# Reviewing a nanobody against a pentapeptide repeat protein

The target is a bacterial pentapeptide repeat-containing protein, or possibly one domain of it.

Target sequence: MFNYFIGLTFLITTSPACAAIYQWFDGDDNGSLWLSNSIVEPYSDLSSEILWWANLENANLHHTNLMFTNLTFANLENANLSSSDLSNANLFNANLENADLAFTNFTGADLQFSDLENANMFYADFTDTNLSNIQNWETSYWLAARYTENTIFPNGMDPTVLGMIELTVPTPGILCMASFSLLLHRRRR

Its site runs from an aromatic patch (Trp52, Trp53, Phe73, Phe92, Phe113) past several asparagines to an acidic edge (Glu77, Glu97, Asp115, Glu117).

Starting nanobody: QVQLVESGGGSVQAGGSLRLSCAASGTTSSIKYLGWFRQAPGKEREGVAALRRTGGPTYYADSVKGRFTVSLDNAKNTVYLQMNSLKPEDTALYYCAARARVTTSSGRRNWPNYWGQGTQVTVSA

Modelled complex:
Amino acid sequence: MFNYFIGLTFLITTSPACAAIYQWFDGDDNGSLWLSNSIVEPYSDLSSEILWWANLENANLHHTNLMFTNLTFANLENANLSSSDLSNANLFNANLENADLAFTNFTGADLQFSDLENANMFYADFTDTNLSNIQNWETSYWLAARYTENTIFPNGMDPTVLGMIELTVPTPGILCMASFSLLLHRRRR
Amino acid sequence: QVQLVESGGGSVQAGGSLRLSCAASGTTSSIKYLGWFRQAPGKEREGVAALRRTGGPTYYADSVKGRFTVSLDNAKNTVYLQMNSLKPEDTALYYCAARARVTTSSGRRNWPNYWGQGTQVTVSA
């Protein structure tokens, strides 16, 4: 019996990260990737990247830092974005059909007009997120996803019926600021 | 399956205006998004403006917002870029782009990008 998995060694040497390097640009090919100077792979840092119109279909972006990334019109169909940080990212008109968005942070992100058909948002954080005019949200999974009073929903979407959880406590930074204000007030008086 | 042909480029003095046109042909019913990109010499290609073919808000890069207007004539399958208050920094090769949604004979859904050959815009100081 082999004590090593040929598949394990093969998986290490055939990481999707290598394919991702070459898949992000094609100026003249249909369905091809938009070239970036960035590596698209799990656990990578793509924060603030400009990925307009990028083809990220089937990309493995698990645990990826995508804060402030411009993904307008990007194709993320079937992408694994689980546990990624998309806070303040721009996903305007992005295609997220069948994407795995479980545990993903969307705090302050713009998802207007994005397509979420069959996407998984289990436990995702939509704090202060713009979800106006998102498409096909009725087919997607929202259980335990978080939202706040500032989250903007499309007409007809009821987060409570979908099993979403409203966060009524300020973010830790806001709570810390309130604590400082209370301490400062006590000192001055 | 979609062909894009740009026109309307040329040379203009700073402060001038140009209107680019992009005619789409082929399987145009599959087009979902239309837009404009540009590439200056020695720089990466950048998005300029985009819209959804079926309507909705238009989107602009910050560098052109308030000066450029993208519009669509669905009857002619033609997207336009009205460029006002042009600056030397707007000098670039301008590409029309389309994102389509197609279903293959096997039932698989694809999202191909289509690009024009580009039209040169040159803005003199």
């Amino acid at each position: 019996m082999f004590n090593y998995f040929i598949g394990l060694t093969f998986l290490i040497t055939t990481s999707p990260a290598c394919a991702a390097i070459y898949q992000w640009f094609d100026g003249d090919d249909n369905g091809s990737l938009w070239l970036s100077n960035s590596i698209v792979e799990p656990y990578s840092d793509l924060s603030s990247e400009i990925l307009w119109w990028a083809n990220l279909e089937n990309a493995n972006l698990h645990h990826t830092n995508l804060m402030f990334t411009n993904l307008t019109f990007a194709n993320l169909e079937n992408a694994n974005l689980s546990s990624s940080d998309l806070s303040n990212a721009n996903l305007f008109n992005a295609n997220l059909e069948n994407a795995d968005l479980a545990f993903t942070n969307f705090t302050g992100a713009d998802l207007q007009f994005s397509d979420l058909e069959n996407a998984n948002m289990f436990y995702a954080d939509f704090t202060d997120t713009n979800l106006s005019n998102i498409q096909n949200w009725e087919t997607s999974y929202w259980l335990a996803a978080r939202y706040t009073e500032n989250t903007i929903f499309p007409n007809g979407m009821d987060p409570t019926v979908l099993g979403m959880i409203e966060l009524t406590v300020p973010t830790p930074g806001i709570l810390c600021m309130a604590s400082f204000s209370l301490l400062l007030h006590r000192r001055r008086r | 399956q979609v062909q894009l042909v740009e026109s309307g480029g040329g040379s203009v003095q700073a402060g001038g205006s140009l209107r680019l046109s992009c005619a789409a042909s082929g399987t145009t019913s599959s087009i979902k998004y239309l837009g404009w990109f540009r590439q200056a010499p020695g720089k990466e290609r950048e998005g300029v403006a985009a819209l959804r073919r079926t309507g909705g808000p238009t989107y602009y890069a910050d560098s052109v917002k308030g000066r450029f207007t993208v519009s669509l004539d669905n009857a002619k399958n033609t997207v336009y870029l009205q460029m006002n208050s042009l600056k030397p920094e707007d000098t670039a090769l301008y590409y029309c782009a389309a994102r389509a949604r197609v279903t293959t004979s096997s039932g698989r859904r694809n999202w191909p990008n289509y690009w024009g050959q580009g039209t040169q815009v040159t803005v003199s100081a």

Numbering is sequential along each chain, with no antibody scheme. Changed residues are always the binder's, and the residues they touch are the target's. All structures and binding outcomes are computed predictions, not observations.

## Tyr59 to Ile, Tyr114 to Asp

The first trial puts isoleucine in place of Tyr59 and aspartate in place of Tyr114. Tyr59, in CDR2, lies against Trp52, Thr72 and Phe92 and hydrogen-bonds to Asn90; Tyr114, in CDR3, has no lasting contact. The binder is predicted to attach less firmly. No reliable pose emerges, but losing Tyr59's ring may matter.

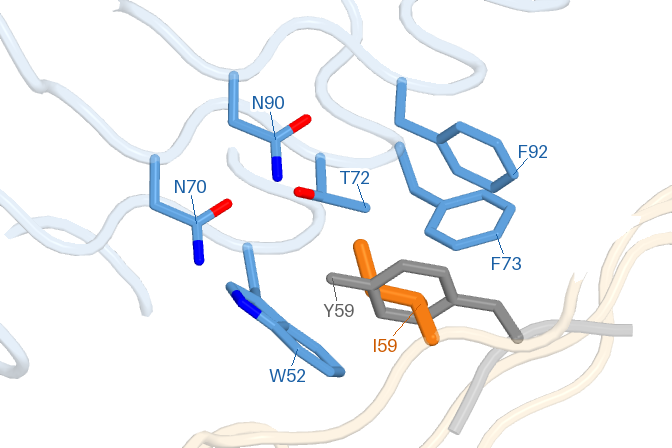
Ile59 near Trp52, Asn90 and Phe92, with the old side chain gray, the new orange and target residues blue. The close-ups each come from a single predicted structure, whose polar contacts are dashed; the text goes by what most predictions agree on, which may be fewer bonds.

## Gly35 to Arg, Tyr114 to Phe

Arginine replaces Gly35, which grazes Trp53 from CDR1, and phenylalanine replaces Tyr114. The pair is expected to impair binding. The pose is uncertain, though arginine may crowd the aromatic patch.

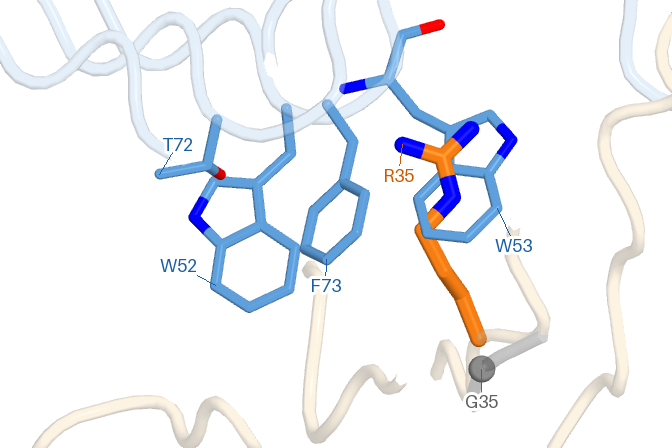
Arg35, laid onto the earlier pose, near target Trp52, Trp53 and Phe73.

## Tyr33 to Leu, Arg99 to Ile

Leucine replaces CDR1's Tyr33, which touches Trp53 and Phe73 and bonds to Asn93's backbone. Isoleucine replaces CDR3's Arg99, which rests on Trp53 and bonds to the Trp53 and Phe73 backbones. Together they disfavor predicted binding. There is no dependable pose, but neither new side chain can hydrogen-bond.

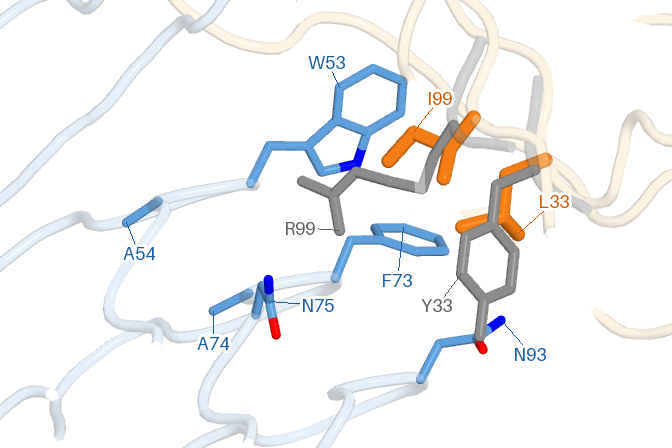
Leu33 and Ile99 near target Trp53, Phe73 and Asn93.

## Tyr33 to Arg

With arginine in place of Tyr33, the neighbor of Trp53 and Phe73, predicted affinity is lost. The placement is unresolved; a long, charged side chain may suit this aromatic spot poorly.

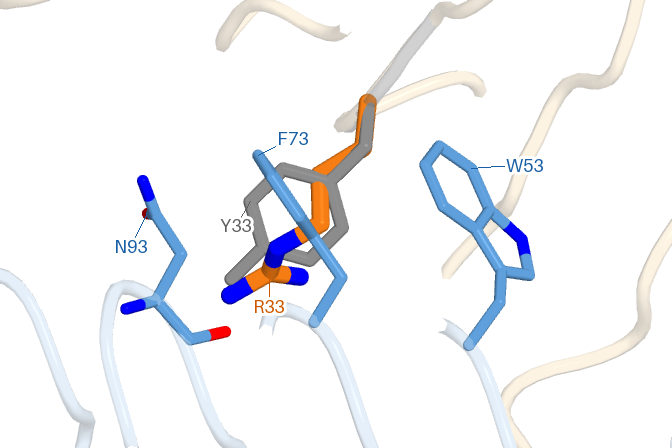
Arg33, laid onto the earlier pose, near target Trp53, Phe73 and Asn93.

## Tyr33 to Phe, Gly35 to Leu

Phenylalanine replaces Tyr33 and leucine replaces Gly35, both beside Trp53. This loosens the modelled grip and leaves no trustworthy pose. The missing hydroxyl, the added bulk or both could be responsible.

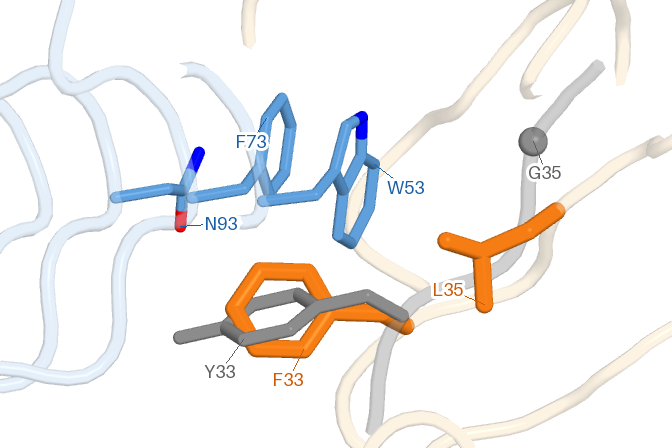
Phe33 and Leu35 near target Trp53, Phe73 and Asn93.

## Pro112 to Val, Tyr114 to Met

Valine replaces Pro112 and methionine replaces Tyr114, CDR3 residues without steady contacts. The binder is predicted to perform like the current lead, still the starting design. Neither newcomer engages the target. Binder Arg101 gains a salt bridge to Glu77 and binder Asn113 bonds to Trp53's backbone, perhaps offsetting binder Arg109's lost bridges to Glu97 and Glu117.

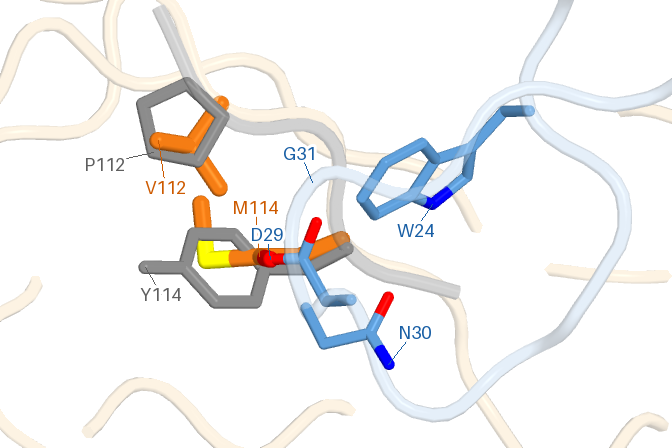
Val112 and Met114 with target Trp24, Asp29 and Asn30.

## Tyr59 to Asp, Pro112 to Ala

Aspartate replaces Tyr59, which touches Trp52 and Phe92, and alanine replaces the unengaged Pro112. The binder is expected to hold less firmly. No clear pose results, but a charge seems a poor substitute for aromatic packing.

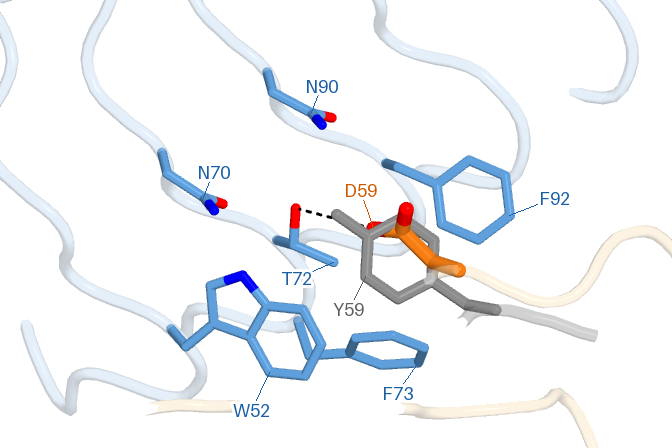
Asp59 near target Trp52, Asn90 and Phe92.

## Ala97 to Tyr, Arg101 to Lys

In CDR3, tyrosine replaces Ala97, which sits against Trp53, and lysine replaces Arg101, which forms salt bridges with Glu97 and Asp115. The combination is predicted to weaken binding. The pose is undetermined, though tyrosine may not fit alanine's space.

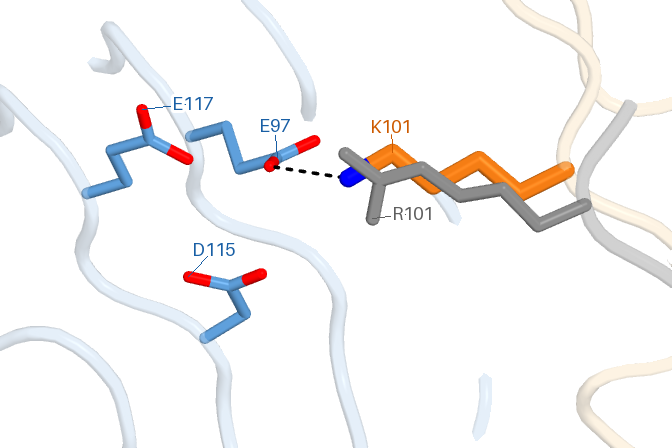
Lys101 near target Glu97, Asp115 and Glu117.

## Asn113 to Lys

Lysine goes in place of CDR3's Asn113, which brushes Gly31, Ser32 and Trp53. The change disfavors predicted binding. Without a reliable pose, contacts cannot say why.

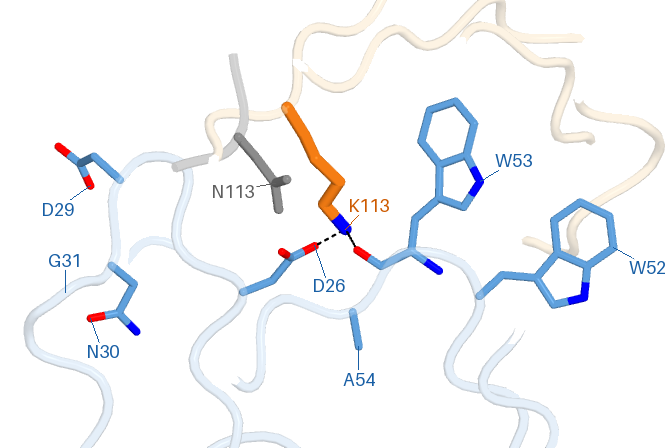
Lys113 near target Asp29, Gly31 and Trp53.

## Pro112 to Tyr

With tyrosine in place of Pro112, which has no steady partner, predicted affinity is neither gained nor lost. The pose is uncertain, so this says little about the ring's fit.

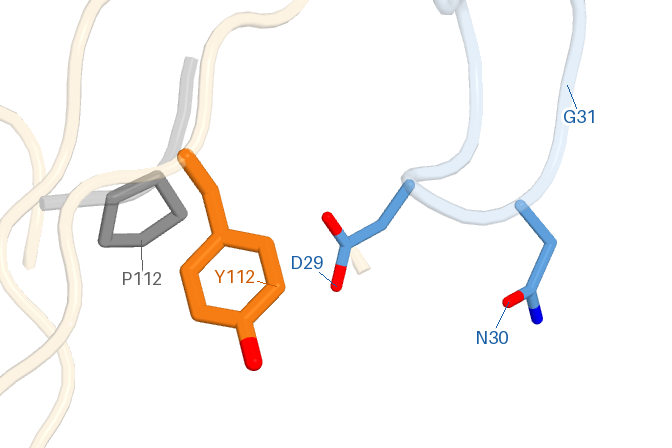
Tyr112 with target Asp29, Asn30 and Gly31.

## Arg101 to Lys

Lysine alone replaces Arg101, the partner of Glu97 and Asp115. The modelled grip is about unchanged. The pose shifts and lysine keeps only the Glu97 bridge, while binder Arg108 loses Glu57. This tolerance points to Tyr97 as the likelier problem in the earlier pairing.

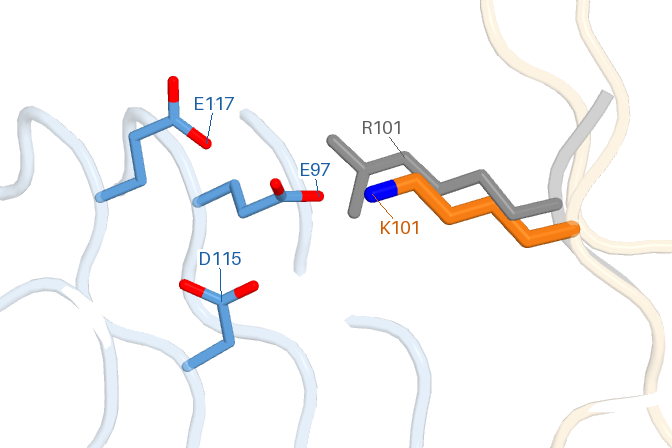
Lys101 beside target Glu97, Asp115 and Glu117.

## Tyr33 to Asn

Asparagine goes in place of Tyr33, which contacts Trp53, Phe73 and Asn93. This binder is predicted to outperform the current lead and succeeds it. Asn33 still touches both rings, but loses the Asn93 contacts, and binder Arg52 loses its bond to Phe113's backbone. The pose shifts, so a compact polar residue may allow better seating.

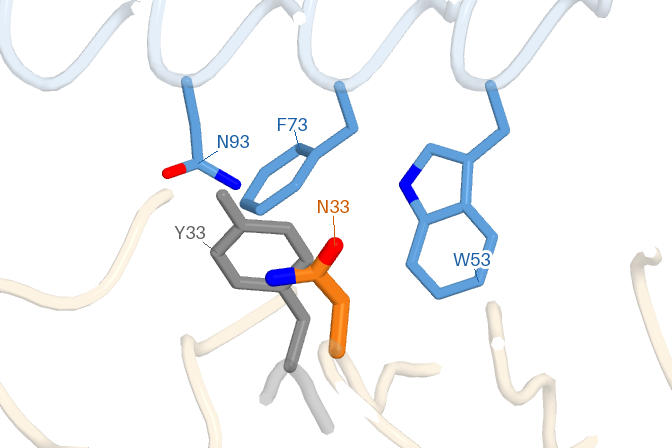
Asn33 beside target Trp53, Phe73 and Asn93.

## Asn110 to Phe

Phenylalanine replaces Asn110, a CDR3 residue with no regular contact. The binder is expected to attach with equal firmness. The pose moves and binder Arg99 loses a bond to Ala74's backbone, but the ring finds no partner, which may explain the lack of gain.

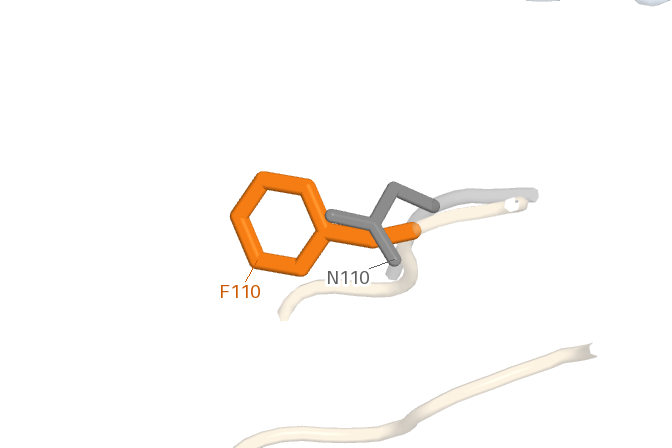
Phe110, with the old binder laid onto the new pose and no target residue close enough to draw.

## Pro57 to Ile, Arg99 to Lys

Isoleucine replaces CDR2's Pro57, which lies against Phe92 and Phe113. Lysine replaces Arg99, which now touches Trp53 and bonds to the Phe73 and Ala74 backbones. The pair is predicted to improve binding, and both are kept. Ile57 retains both rings; Lys99 stays on Trp53 and bonds instead to its backbone and to Asn55. Better nonpolar packing or the rearranged bonds could explain the gain.

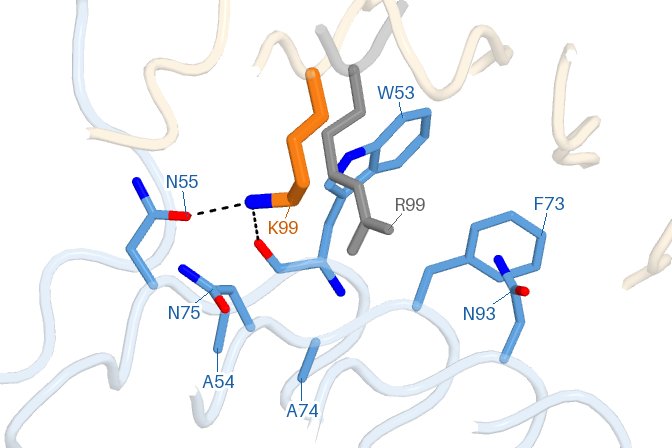
Lys99 near target Trp53, Asn55 and Phe73.

## Tyr59 to Ile

Isoleucine alone replaces Tyr59, still touching Trp52, Thr72, Phe92 and Asn90. Applied to the current lead, it disfavors predicted binding. Ile59 keeps Thr72 and Phe92 but loses Trp52 and the Asn90 bond, suggesting that ring and hydroxyl both contribute. The pose shifts, with binder Arg109 and Trp111 losing their bonds to Glu77, and binder Trp115 leaving Trp24.

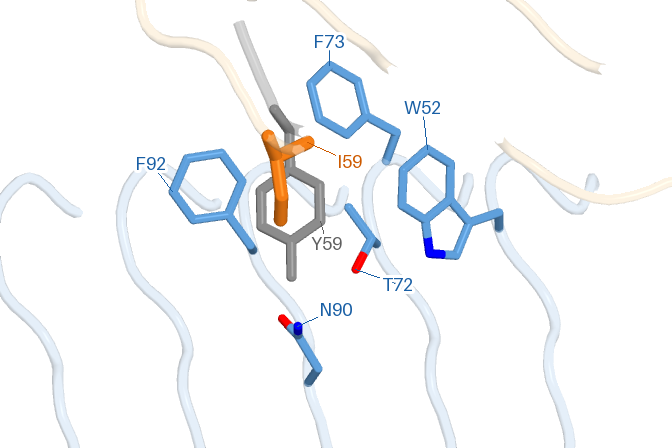
Ile59 near target Trp52, Thr72, Asn90 and Phe92.

## Asn113 to Asp

Aspartate replaces Asn113, whose backbone now bonds to Gly27's. Predicted affinity stays about level. Asp113 bonds to Trp53 instead, and binder Arg52 gains a bond to Gln135, apparently an even trade. The change is not kept.

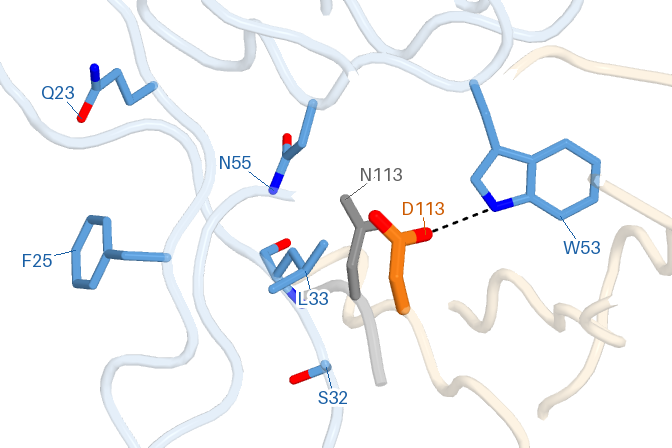
Asp113 near target Ser32, Trp53 and Asn55.

## Pro112 to Leu

Leucine in place of the still unengaged Pro112 tightens the modelled grip and joins the current lead. Leu112 has no steady contact either, so the effect may come through loop shape. Binder Arg101 gains Glu77 and binder Trp111 bonds to Glu97, while the binder's Arg109 and Trp111 lose their Glu77 bonds and its Trp115 leaves Trp24.

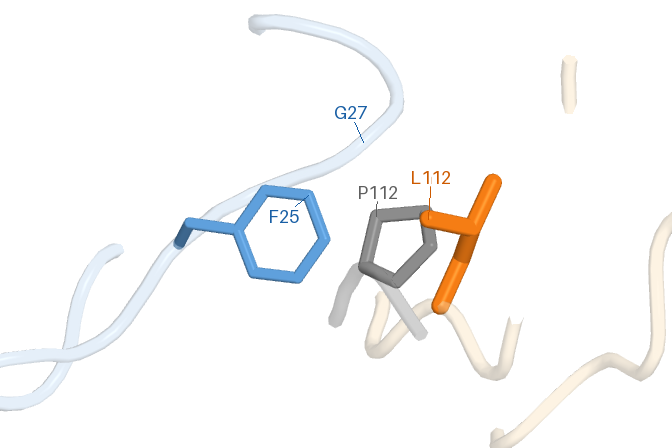
Leu112 with target Phe25 and Gly27.

## Leu112 to Met, Asn113 to Asp

Methionine replaces the contact-free Leu112, and aspartate replaces Asn113, now bonded to Trp53's backbone. This binder is predicted to outperform the current lead, and both changes stay. Met112 has no steady partner and Asp113 only skims the target, but binder Lys99 regains a bond to Trp53's backbone and binder Trp115 meets Leu33. The loop may settle better; neither change is isolated on this lead.

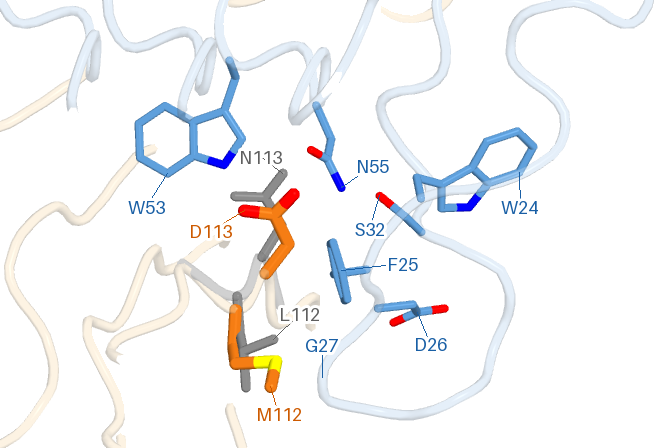
Met112 and Asp113 with target Gly27, Ser32 and Trp53.

## What the target wants

The best design carries Asn33, Ile57, Lys99, Met112 and Asp113. Its predicted binding is far better than the start's, and its interface is confidently modelled.

Final sequence: QVQLVESGGGSVQAGGSLRLSCAASGTTSSIKNLGWFRQAPGKEREGVAALRRTGGITYYADSVKGRFTVSLDNAKNTVYLQMNSLKPEDTALYYCAAKARVTTSSGRRNWMDYWGQGTQVTVSA

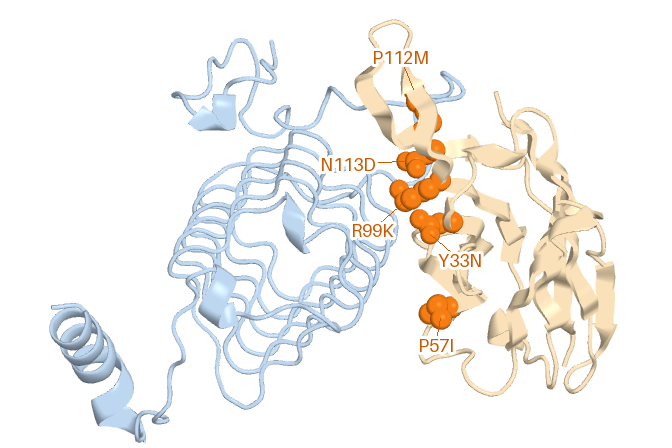
The final complex, target pale blue and binder pale orange, with changed side chains as orange spheres.

The predictions favor close coverage of the aromatic patch. Target Trp53 is central, touched by binder Asn33, Phe37, Ala97, Lys99 and Trp115. Binder position 33 does best with compact, polar asparagine, which in the final model also bonds to target Asn93. Position 59 favors tyrosine, whose ring meets target Trp52 and Phe92 and whose hydroxyl can reach Asn90. Nonpolar isoleucine at 57 covers target Phe92 and Phe113, and lysine at 99 supplies both packing and a hydrogen bond, though these two were only tested together.

The target's acidic edge pairs with positive side chains at binder 101 and 109, with binder Trp111 bonding to Glu97. Leucine or methionine at 112 appears to help indirectly.

The predictions argue against replacing binder Tyr59, and against arginine at 33 or lysine at 113. Bulk at 35 or 97 and loss of the hydrogen-bond donor at 99 also look unfavorable, although those changes were never tested alone.